Engineer: The target is a PaaI family thioesterase from a Deltaproteobacteria bacterium: MPEENREEEFEKIAEALSESPYYKHLGMKIVKIRDKSSEAHLVLGAEHKNIWNTIHGGAVASLLDSTCGSSLYSMLDTDEGAITVDLRVNYLAPPREGLMIGKGKFVHRTRNLAWSEAEAYDNDGKLVARAQAIHRIIKRDWGK

The starting antibody Fv, numbered sequentially along each chain, is: VH: QVQLKQSDAELVKPGASVKISCKASGYNFAFFRTHWVKQKPEQGLDWIGYIRASDGTIKYNEKFKDKVTLTADKSSSTASMHLNSLTSEDSAVYFCKRITNVNSYWGQGTTLTVSS VL: DILMTQSHKFMSTSVGDRVSITCKASQDVRGYVAWYQQKPGRSPKVLIYSALVRATGVPDRFTGSGSGTDFTLTISNVQSEDLTDYFCQQDYNSPDTFGVGTKLELK

Predicted starting complex, target first:
Amino acid sequence: MPEENREEEFEKIAEALSESPYYKHLGMKIVKIRDKSSEAHLVLGAEHKNIWNTIHGGAVASLLDSTCGSSLYSMLDTDEGAITVDLRVNYLAPPREGLMIGKGKFVHRTRNLAWSEAEAYDNDGKLVARAQAIHRIIKRDWGK
Amino acid sequence: QVQLKQSDAELVKPGASVKISCKASGYNFAFFRTHWVKQKPEQGLDWIGYIRASDGTIKYNEKFKDKVTLTADKSSSTASMHLNSLTSEDSAVYFCKRITNVNSYWGQGTTLTVSS
Amino acid sequence: DILMTQSHKFMSTSVGDRVSITCKASQDVRGYVAWYQQKPGRSPKVLIYSALVRATGVPDRFTGSGSGTDFTLTISNVQSEDLTDYFCQQDYNSPDTFGVGTKLELK
């Protein structure tokens, strides 16, 4: 069963994810993990741009994948992790430089699979993209 | 409430050693990094390093590696910084702090004065 | 080490004005920048983290902006209690490093 009072463990997980090389490379942090929900931040700048000087869709997808995955932790046992097996992104508006906010929601889990959704907003609160994700649940040591 | 309470100001002689402590409350001390920062008047802030008691992880700024030893005691929720071979260059205010992804909590500071 | 440069040690302003304090990193820090306020005799207080996000309890007259190497703390409608010291800090690469600070003074 999920443990509702795991807030400090979730904070530890958020910090560990945010210190990983890919998150640091992108400028991405998981800022909140709660019961069935998550929030992540990505600071978009020149390094996220494509050849047309607009924000690469892959940066938005990275935020949405991470936000979806982090929304799962309230529904995982302490020895479980998740790896993405499907991510579907709908790009709804052009992303802009500055803060992009991912808001994630757990949807459903079986023994081996988890479903989640996420939305990406710009700093003005405009919806930029949404995603659905499926993760495979695996055994993991989260002790670091 | 998250709180970091530091030990009292110290007046010490050159060549001595000193221990500055930082007692945490209001959170699970061992799970999170405790950082240390040095502030000299008019010279700004220097990051010293951090310790995390849960797994024993310690990281030092290379400039302090031979001056400072960081320890932590889970049972008392206390991080400590040991400074050796004190000189006047070690006179400063020293802070401990806890950083989260969304906030930063600082101790009140400990003034160290190294004087003959 | 990543050098954080605040180009002005002192800035003069008036209550009610808008002021911008700048900070330049010697390399791209991926938005891993915090802004601190420090009043005399007190410990620093975080205002902004991740370059852009206001910390809890910080008045909305404080805003952070910038990316890459160039970062700005803007104070709109300056209040008398805002006339104090401000530092930027990066925590992208070890060691963490700080700007030398900018003191905001009454004009």
């Amino acid at each position: 069963m999920p443990e509702e009072n795991r807030e400090e463990e979730f904070e530890k997980i958020a910090e560990a994810l945010s210190e990983s090389p890919y998150y640091k490379h992108l400028g991405m942090k998981i800022v909140k993990i709660r019961d069935k929900s998550s929030e992540a931040h990505l600071v978009l700048g020149a390094e996220h741009k494509n050849i047309w000087n607009t924000i690469h869709g892959g940066a938005v997808a990275s935020l949405l994948d991470s936000t979806c995955g982090s929304s799962l932790y309230s529904m995982l046992d302490t020895d479980e992790g998740a790896i993405t097996v499907d991510l579907r992104v709908n790009y709804l508006a052009p992303p802009r430089e500055g803060l992009m906010i991912g808001k994630g929601k757990f949807v459903h889990r079986t023994r081996n699979l988890a479903w989640s959704e996420a939305e990406a907003y710009d700093n003005d609160g405009k919806l930029v993209a949404r995603a659905q994700a499926i993760h495979r649940i695996i055994k993991r040591d989260w002790g670091k | 409430q998250v709180q970091l309470k530091q030990s009292d100001a110290e007046l010490v002689k050159p060549g001595a050693s000193v221990k500055i402590s930082c007692k945490a409350s209001g959170y699970n001390f061992a799970f999170f990094r405790t950082h240390w920062v040095k502030q000299k008047p008019e010279q700004g802030l220097d990051w010293i390093g951090y310790i995390r008691a849960s797994d024993g992880t310690i990281k030092y700024n290379e400039k302090f590696k031979d001056k400072v030893t960081l320890t932590a005691d889970k049972s008392s929720s206390t991080a400590s910084m040991h400074l050796n071979s004190l000189t006047s260059e070690d006179s400063a205010v020293y802070f401990c702090k806890r950083i989260t992804n969304v906030n930063s909590y600082w101790g009140q500071g400990t003034t160290l004065t190294v004087s003959s | 080490d990543i050098l954080m440069t605040q180009s002005h040690k002192f800035m003069s302003t008036s209550v009610g004005d808008r002021v911008s304090i700048t900070c330049k990193a010697s390399q791209d820090v991926r938005g891993y920048v915090a802004w601190y306020q420090q009043k005399p005799g007190r410990s620093p207080k975080v205002l902004i983290y991740s370059a852009l996000v206001r910390a809890t309890g910080v008045p909305d007259r404080f805003t952070g902006s910038g990316s890459g190497t160039d970062f700005t703390l803007t104070i709109s409608n300056v209040q008398s209690e805002d006339l104090t010291d401000y530092f930027c800090q990066q925590d992208y690469n070890s060691p963490d490093t700080f700007g030398v600070g900018t003191k905001l003074e009454l004009k």

All structures and binding effects here are computational predictions, not experimental measurements.

The first mutant is VH Y27F/S54T. VH Tyr27 only grazes target Glu8, and VH Ser54 grazes target Lys12. What happens?

Analyst: Predicted binding is essentially unchanged, so the starting Fv remains the working design. Both new residues make the same faint contacts, probably too peripheral for a hydroxyl or methyl group to matter.

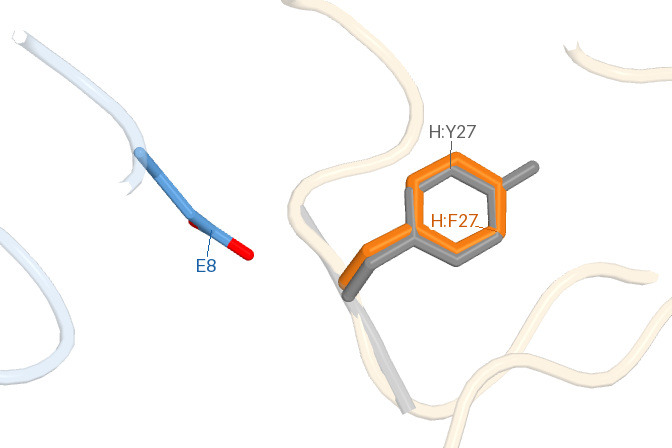
VH Y27F is shown near target Glu8, with the old side chain gray, the new one orange and the target blue. Throughout, dashed lines are the polar contacts of just the one model drawn; a bond that most other predictions lack is treated as absent in the text.

Engineer: What about VH R98T/V102T? VH Arg98 forms a salt bridge with target Glu11, and VH Val102 rests against target Val31.

Analyst: This is expected to be a much weaker binder and is dropped. No reliable bound arrangement emerges. Losing the charge pair is a plausible cause, though this mutant cannot separate the two replacements.

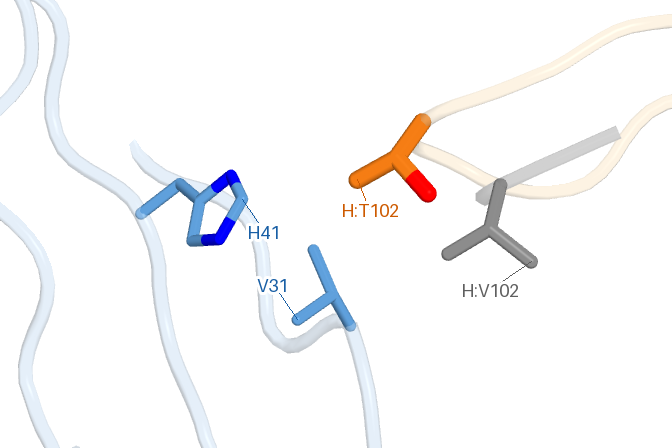
VH V102T is shown with target Val31 and His41.

Engineer: Next is VH T100K with VL Y32T. VH Thr100 brushes target Glu11 and Glu15. VL Tyr32 lies against target Lys24, Gly27 and Lys29 and hydrogen-bonds to the target backbone at Tyr23 and Met28.

Analyst: The pair is predicted to impair binding severely, and neither is kept. The antibody cannot be placed with confidence. Threonine may be too small to replace the ring, although the lysine could also contribute.

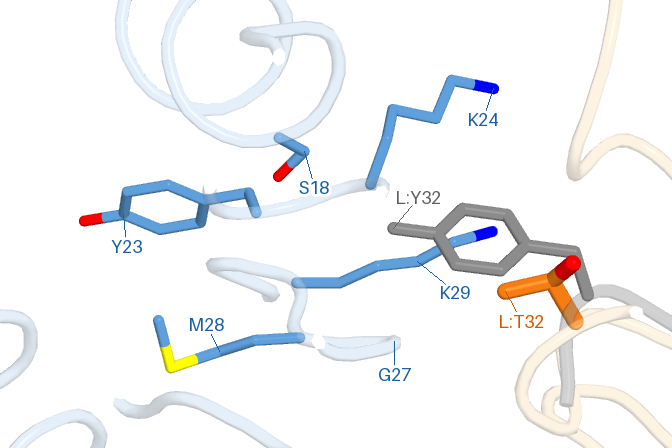
VL Y32T is shown with target Tyr23, Lys24, Gly27, Met28 and Lys29.

Engineer: And VL Y92R/S94L? VL Tyr92 leans on target Lys24 and shares a backbone hydrogen bond with it, while VL Ser94 has no lasting contact.

Analyst: This is expected to be a stronger binder and becomes the working design. VL Arg92 hydrogen-bonds to the backbone of target Lys24, while VL Leu94 makes no steady contact. Arginine may suit the carbonyls near this helix end, but neither replacement is tested alone.

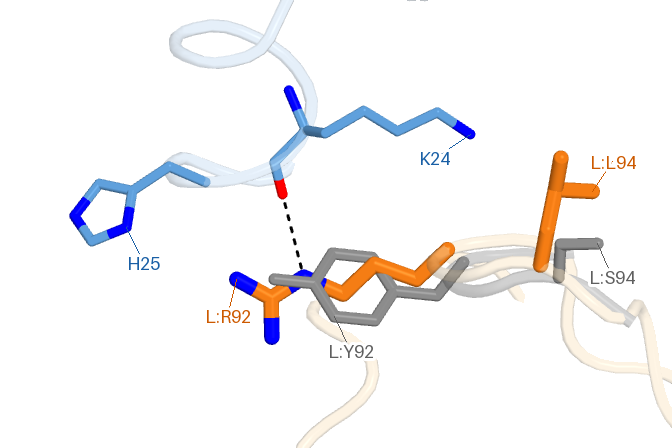
VL Y92R/S94L is shown with target Lys24 and His25.

Engineer: Now take VH F31L with VL Y32F. VH Phe31 sits against target Lys12, and VL Tyr32 has its ring contacts and two hydrogen bonds to the target backbone.

Analyst: Together they are predicted to improve binding, and both carry forward. VH Leu31 only skims target Glu8 and Lys12. VL Phe32 loses the hydrogen bonds but still covers target Lys24, Gly27 and Lys29. The hydroxyl seems dispensable, though the contacts do not explain the gain.

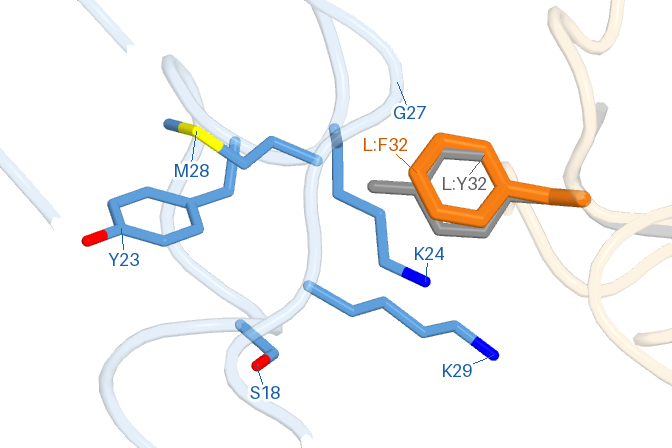
VL Y32F is shown with target Tyr23, Lys24, Gly27, Met28 and Lys29.

Engineer: How does VL D28Y/F32L fare? VL Asp28 sits near the similarly charged target Glu47, and VL Phe32 covers the patch around target Gly27.

Analyst: It is expected to be a weaker binder, so the working design stands. VL Tyr28 hardly reaches target Glu47, VL Leu32 touches the same patch, and VH Arg33 loses a salt bridge to target Glu15. Any relief of repulsion may be outweighed by leucine fitting less well than a flat ring.

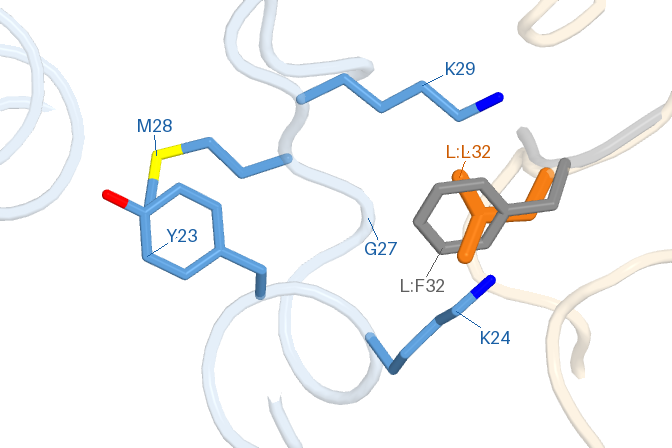
VL F32L is shown with target Lys24, Gly27 and Lys29.

Engineer: VL F32W/D91Y changes that same ring along with VL Asp91, which has a backbone hydrogen bond to target Lys24. What follows?

Analyst: A much weaker binder is expected, and the mutant is set aside. There is no dependable model of the complex. Two enlarged side chains may crowd the surface around target Lys24, but either could be responsible.

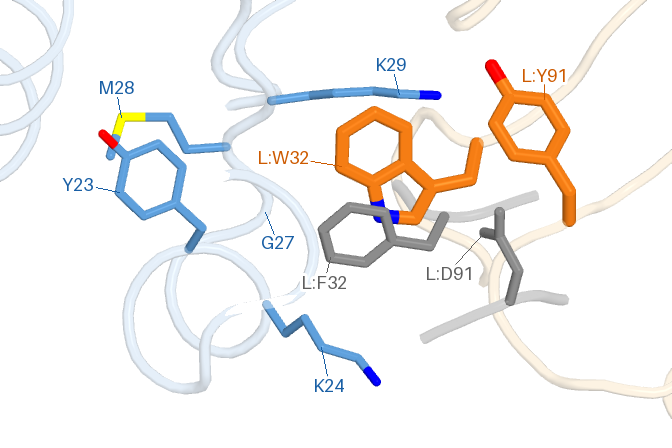
VL F32W/D91Y is shown with target Lys24, Gly27 and Lys29.

Engineer: Consider VH R33K/N101T. VH Arg33 forms salt bridges with target Glu15 and Glu19. VH Asn101 touches target Lys29 and hydrogen-bonds to the target's Ser18 and Ile30 backbone.

Analyst: These replacements are predicted to improve binding and join the working design. VH Lys33 keeps only the bridge to target Glu19. VH Thr101 loses the target Ser18 bond but has backbone hydrogen bonds with target Lys29 and Ile30. Compact, branched threonine may sit better along this strand, although the lysine could share the credit.

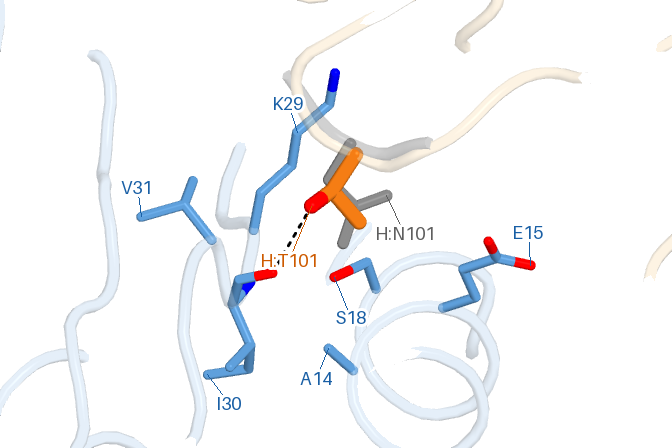
VH N101T is shown with target Ser18, Lys29 and Ile30.

Engineer: What of VH Y27R/F32Y/T101V with VL F32L? VH Tyr27 grazes target Glu8, and VH Phe32 presses on target Glu8, Glu11 and Lys12. VH Thr101 bonds to the strand, and VL Phe32 covers the target Gly27 patch.

Analyst: This set is predicted to impair binding greatly and is discarded. VH Arg27 makes only faint contacts, VH Tyr32 trades its packing for a bond to the target Glu8 backbone, and VL Leu32 keeps the same neighbours. VH Val101 touches target Ala14, Glu15, Lys29 and Val31 but loses both strand hydrogen bonds. That loss may matter, but four replacements and contact shifts elsewhere obscure the cause.

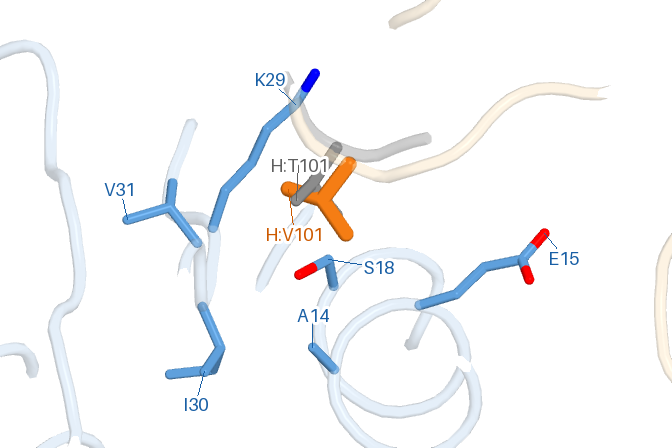
VH T101V is shown with target Ala14, Glu15, Lys29, Ile30 and Val31.

Engineer: Next comes VH S54G/V102T with VL V29I/A55L. Of the old residues, only VH Val102 has a steady contact, with target Val31.

Analyst: The mutant is expected to be a stronger binder, and all four are kept. VH Thr102 still meets target Val31, and the others make no lasting contact. Elsewhere, VH Thr101 gains contact with target Ala14, VL Tyr49 reaches target His41, and VL Asp91 forms a salt bridge with target Lys29. The benefit may be indirect, through how the loops settle.

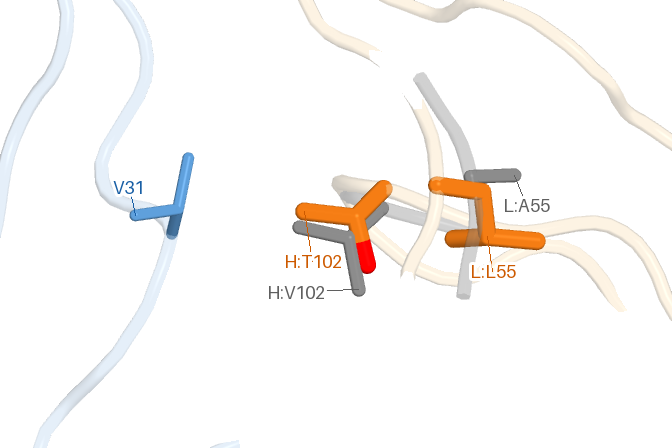
VH V102T and VL A55L are shown with target Val31.

Engineer: And VL R30S/F32I? VL Arg30 hydrogen-bonds to the target His25 backbone and lies along target Leu26, Gly27 and Glu47. VL Phe32 covers target Lys24, Gly27 and Lys29.

Analyst: That is predicted to impair binding, so it is not adopted. VL Ser30 keeps the hydrogen bond without the packing, and VL Ile32 misses target Lys29. The VL Asp91 salt bridge moves to target Lys24, and VL Arg92 loses a bond to the target His25 backbone. The smaller side chains probably cover this surface less well.

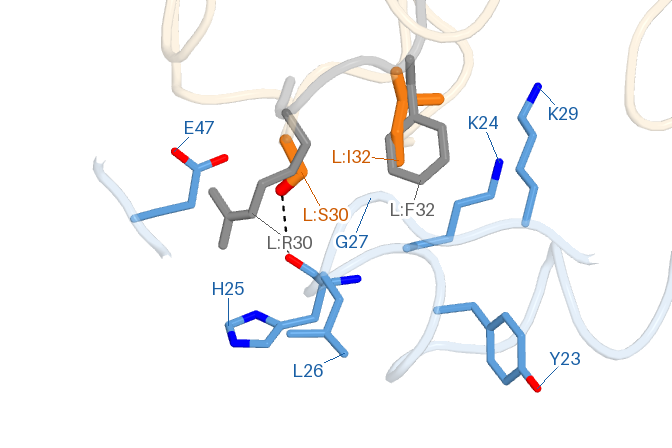
VL R30S/F32I is shown with target Lys24, His25, Leu26, Gly27, Lys29 and Glu47.

Engineer: What does VH F32L/T101A do? VH Phe32 contacts target Glu8, Glu11 and Lys12. VH Thr101 touches target Ala14 and Ile30 and has its two strand bonds.

Analyst: Binding is expected to stay about level, and the working design is unchanged. VH Leu32 keeps all three contacts. VH Ala101 retains the backbone bond to target Lys29 and touches target Val31, but loses target Ala14 and Ile30. A new salt bridge from VH Lys33 to target Glu15 may help compensate.

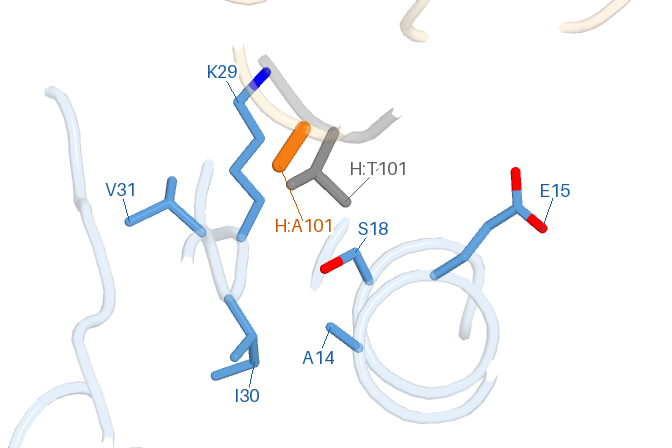
VH T101A is shown with target Ala14, Lys29, Ile30 and Val31.

Engineer: Then there is VH N28R with VL R30N. VH Asn28 has a backbone hydrogen bond to target Glu8, and VL Arg30 spans target His25, Leu26, Gly27 and Glu47.

Analyst: This one is expected to be a weaker binder and is left behind. VH Arg28 adds contacts with target Asn5 and a salt bridge to target Glu8. VL Asn30 bonds to the target backbone at Lys24 and His25, but of its packing partners only target Gly27 remains. VL Leu52 and Arg92 also lose contacts, so the VL losses may outweigh the added polar bonds.

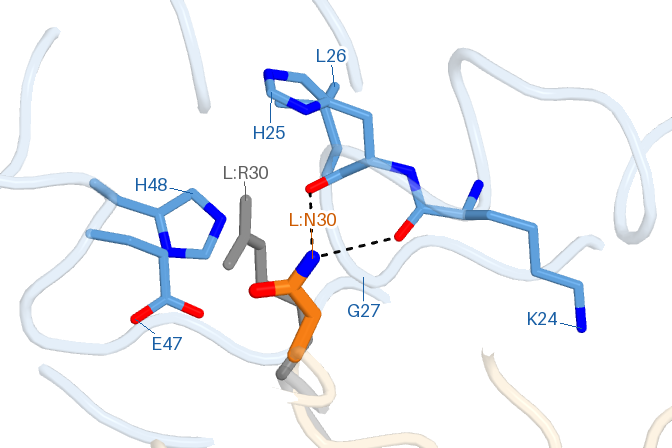
VL R30N is shown with target Lys24, His25, Gly27 and Glu47.

Engineer: How about VL R30L/L52S? It replaces the same arginine along with VL Leu52, which nestles against target Val43, Gly98 and Leu99.

Analyst: The combination is predicted to impair binding and is not retained. VL Leu30 preserves the packing but lacks the bond to target His25, while VL Ser52 merely brushes target Leu99. Losing either the hydrogen bond or the hydrophobic cover could account for it.

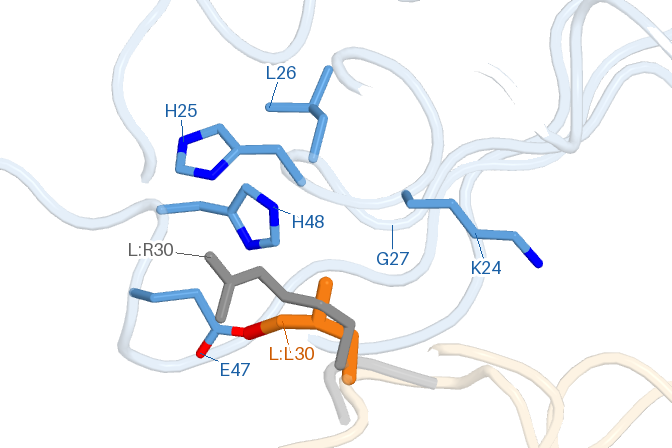
VL R30L is shown with target His25, Leu26, Gly27 and Glu47.

Engineer: And VL R30Q/R92K? Both arginines bond to the target His25 backbone, and VL Arg92 also bonds to that of target Lys24.

Analyst: A weaker binder is expected, so both arginines stay. VL Gln30 touches target Gly27 and Glu47, and VL Lys92 keeps the target Lys24 bond, but neither bonds to target His25. Arginine's reach and multiple donors probably serve these carbonyls better.

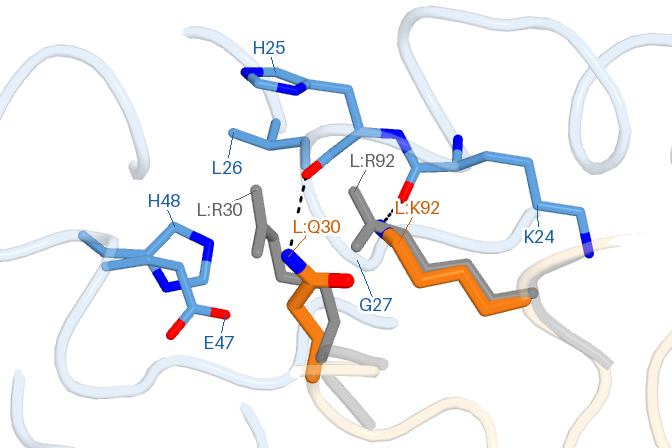
VL R30Q/R92K is shown with target Lys24, His25, Gly27 and Glu47.

Engineer: What about VH Y27L with VL G31Q? VH Tyr27 lightly touches target Glu8, as VL Gly31 does target Val43.

Analyst: They are predicted to impair binding sharply and are rejected. No trustworthy placement of the antibody emerges. Glycine may allow a close approach or loop shape that glutamine cannot, though the VH replacement may also contribute.

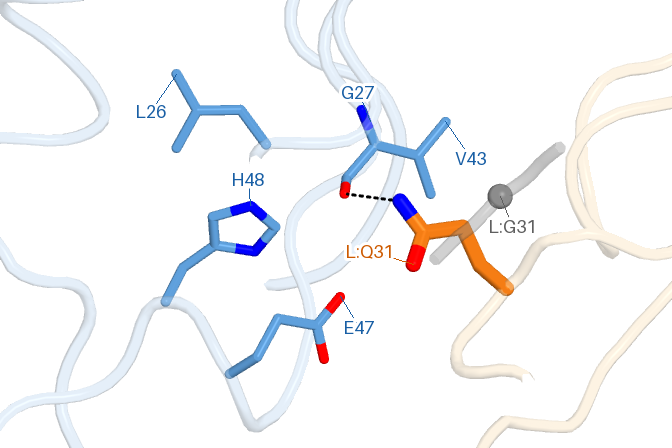
VL G31Q is shown with target Leu26, Gly27, Val43, Glu47 and His48.

Engineer: Which design comes out best overall?

Analyst: It carries VH F31L/R33K/S54G/N101T/V102T and VL V29I/Y32F/A55L/Y92R/S94L. Its interface is confidently modelled, and it is expected to be a much stronger binder than the start. Its sequence is: VH: QVQLKQSDAELVKPGASVKISCKASGYNFALFKTHWVKQKPEQGLDWIGYIRAGDGTIKYNEKFKDKVTLTADKSSSTASMHLNSLTSEDSAVYFCKRITTTNSYWGQGTTLTVSS VL: DILMTQSHKFMSTSVGDRVSITCKASQDIRGFVAWYQQKPGRSPKVLIYSALVRLTGVPDRFTGSGSGTDFTLTISNVQSEDLTDYFCQQDRNLPDTFGVGTKLELK

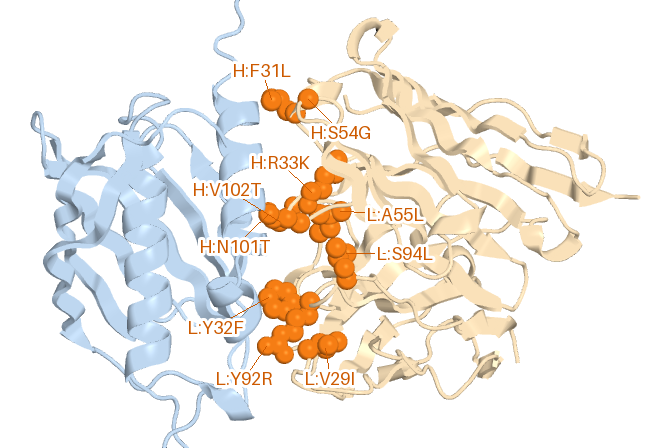
The whole final complex is shown with the target pale blue, the binder pale orange and side chains that differ from the start as orange spheres.

Engineer: What does this target want from a binder?

Analyst: Because replacements come in groups, preferences at single positions are inferences. In VL, the predictions favor arginines at 30 and 92 to bond with the target backbone around Lys24 and His25, and a flat phenylalanine at 32 over target Gly27. The favored design also keeps VL Asp91 paired with target Lys29, and hydrophobic VL Leu52 and Val53 against target Leu99.

In VH, they favor positive Lys33 and Arg98 facing target Glu19 and Glu11, respectively, and a hydrophobic phenylalanine or leucine at 32 against the same helix. Compact residues suit VH 101 and 102 along the target strand from Lys29 to Val31, with threonine at both in the best design.

The predictions disfavor mutants that shorten VL Arg30, Leu52 or VH Arg98, remove the VL 32 ring, enlarge VL 32 and 91 together, lose both strand bonds at VH 101, or put glutamine in place of VL Gly31.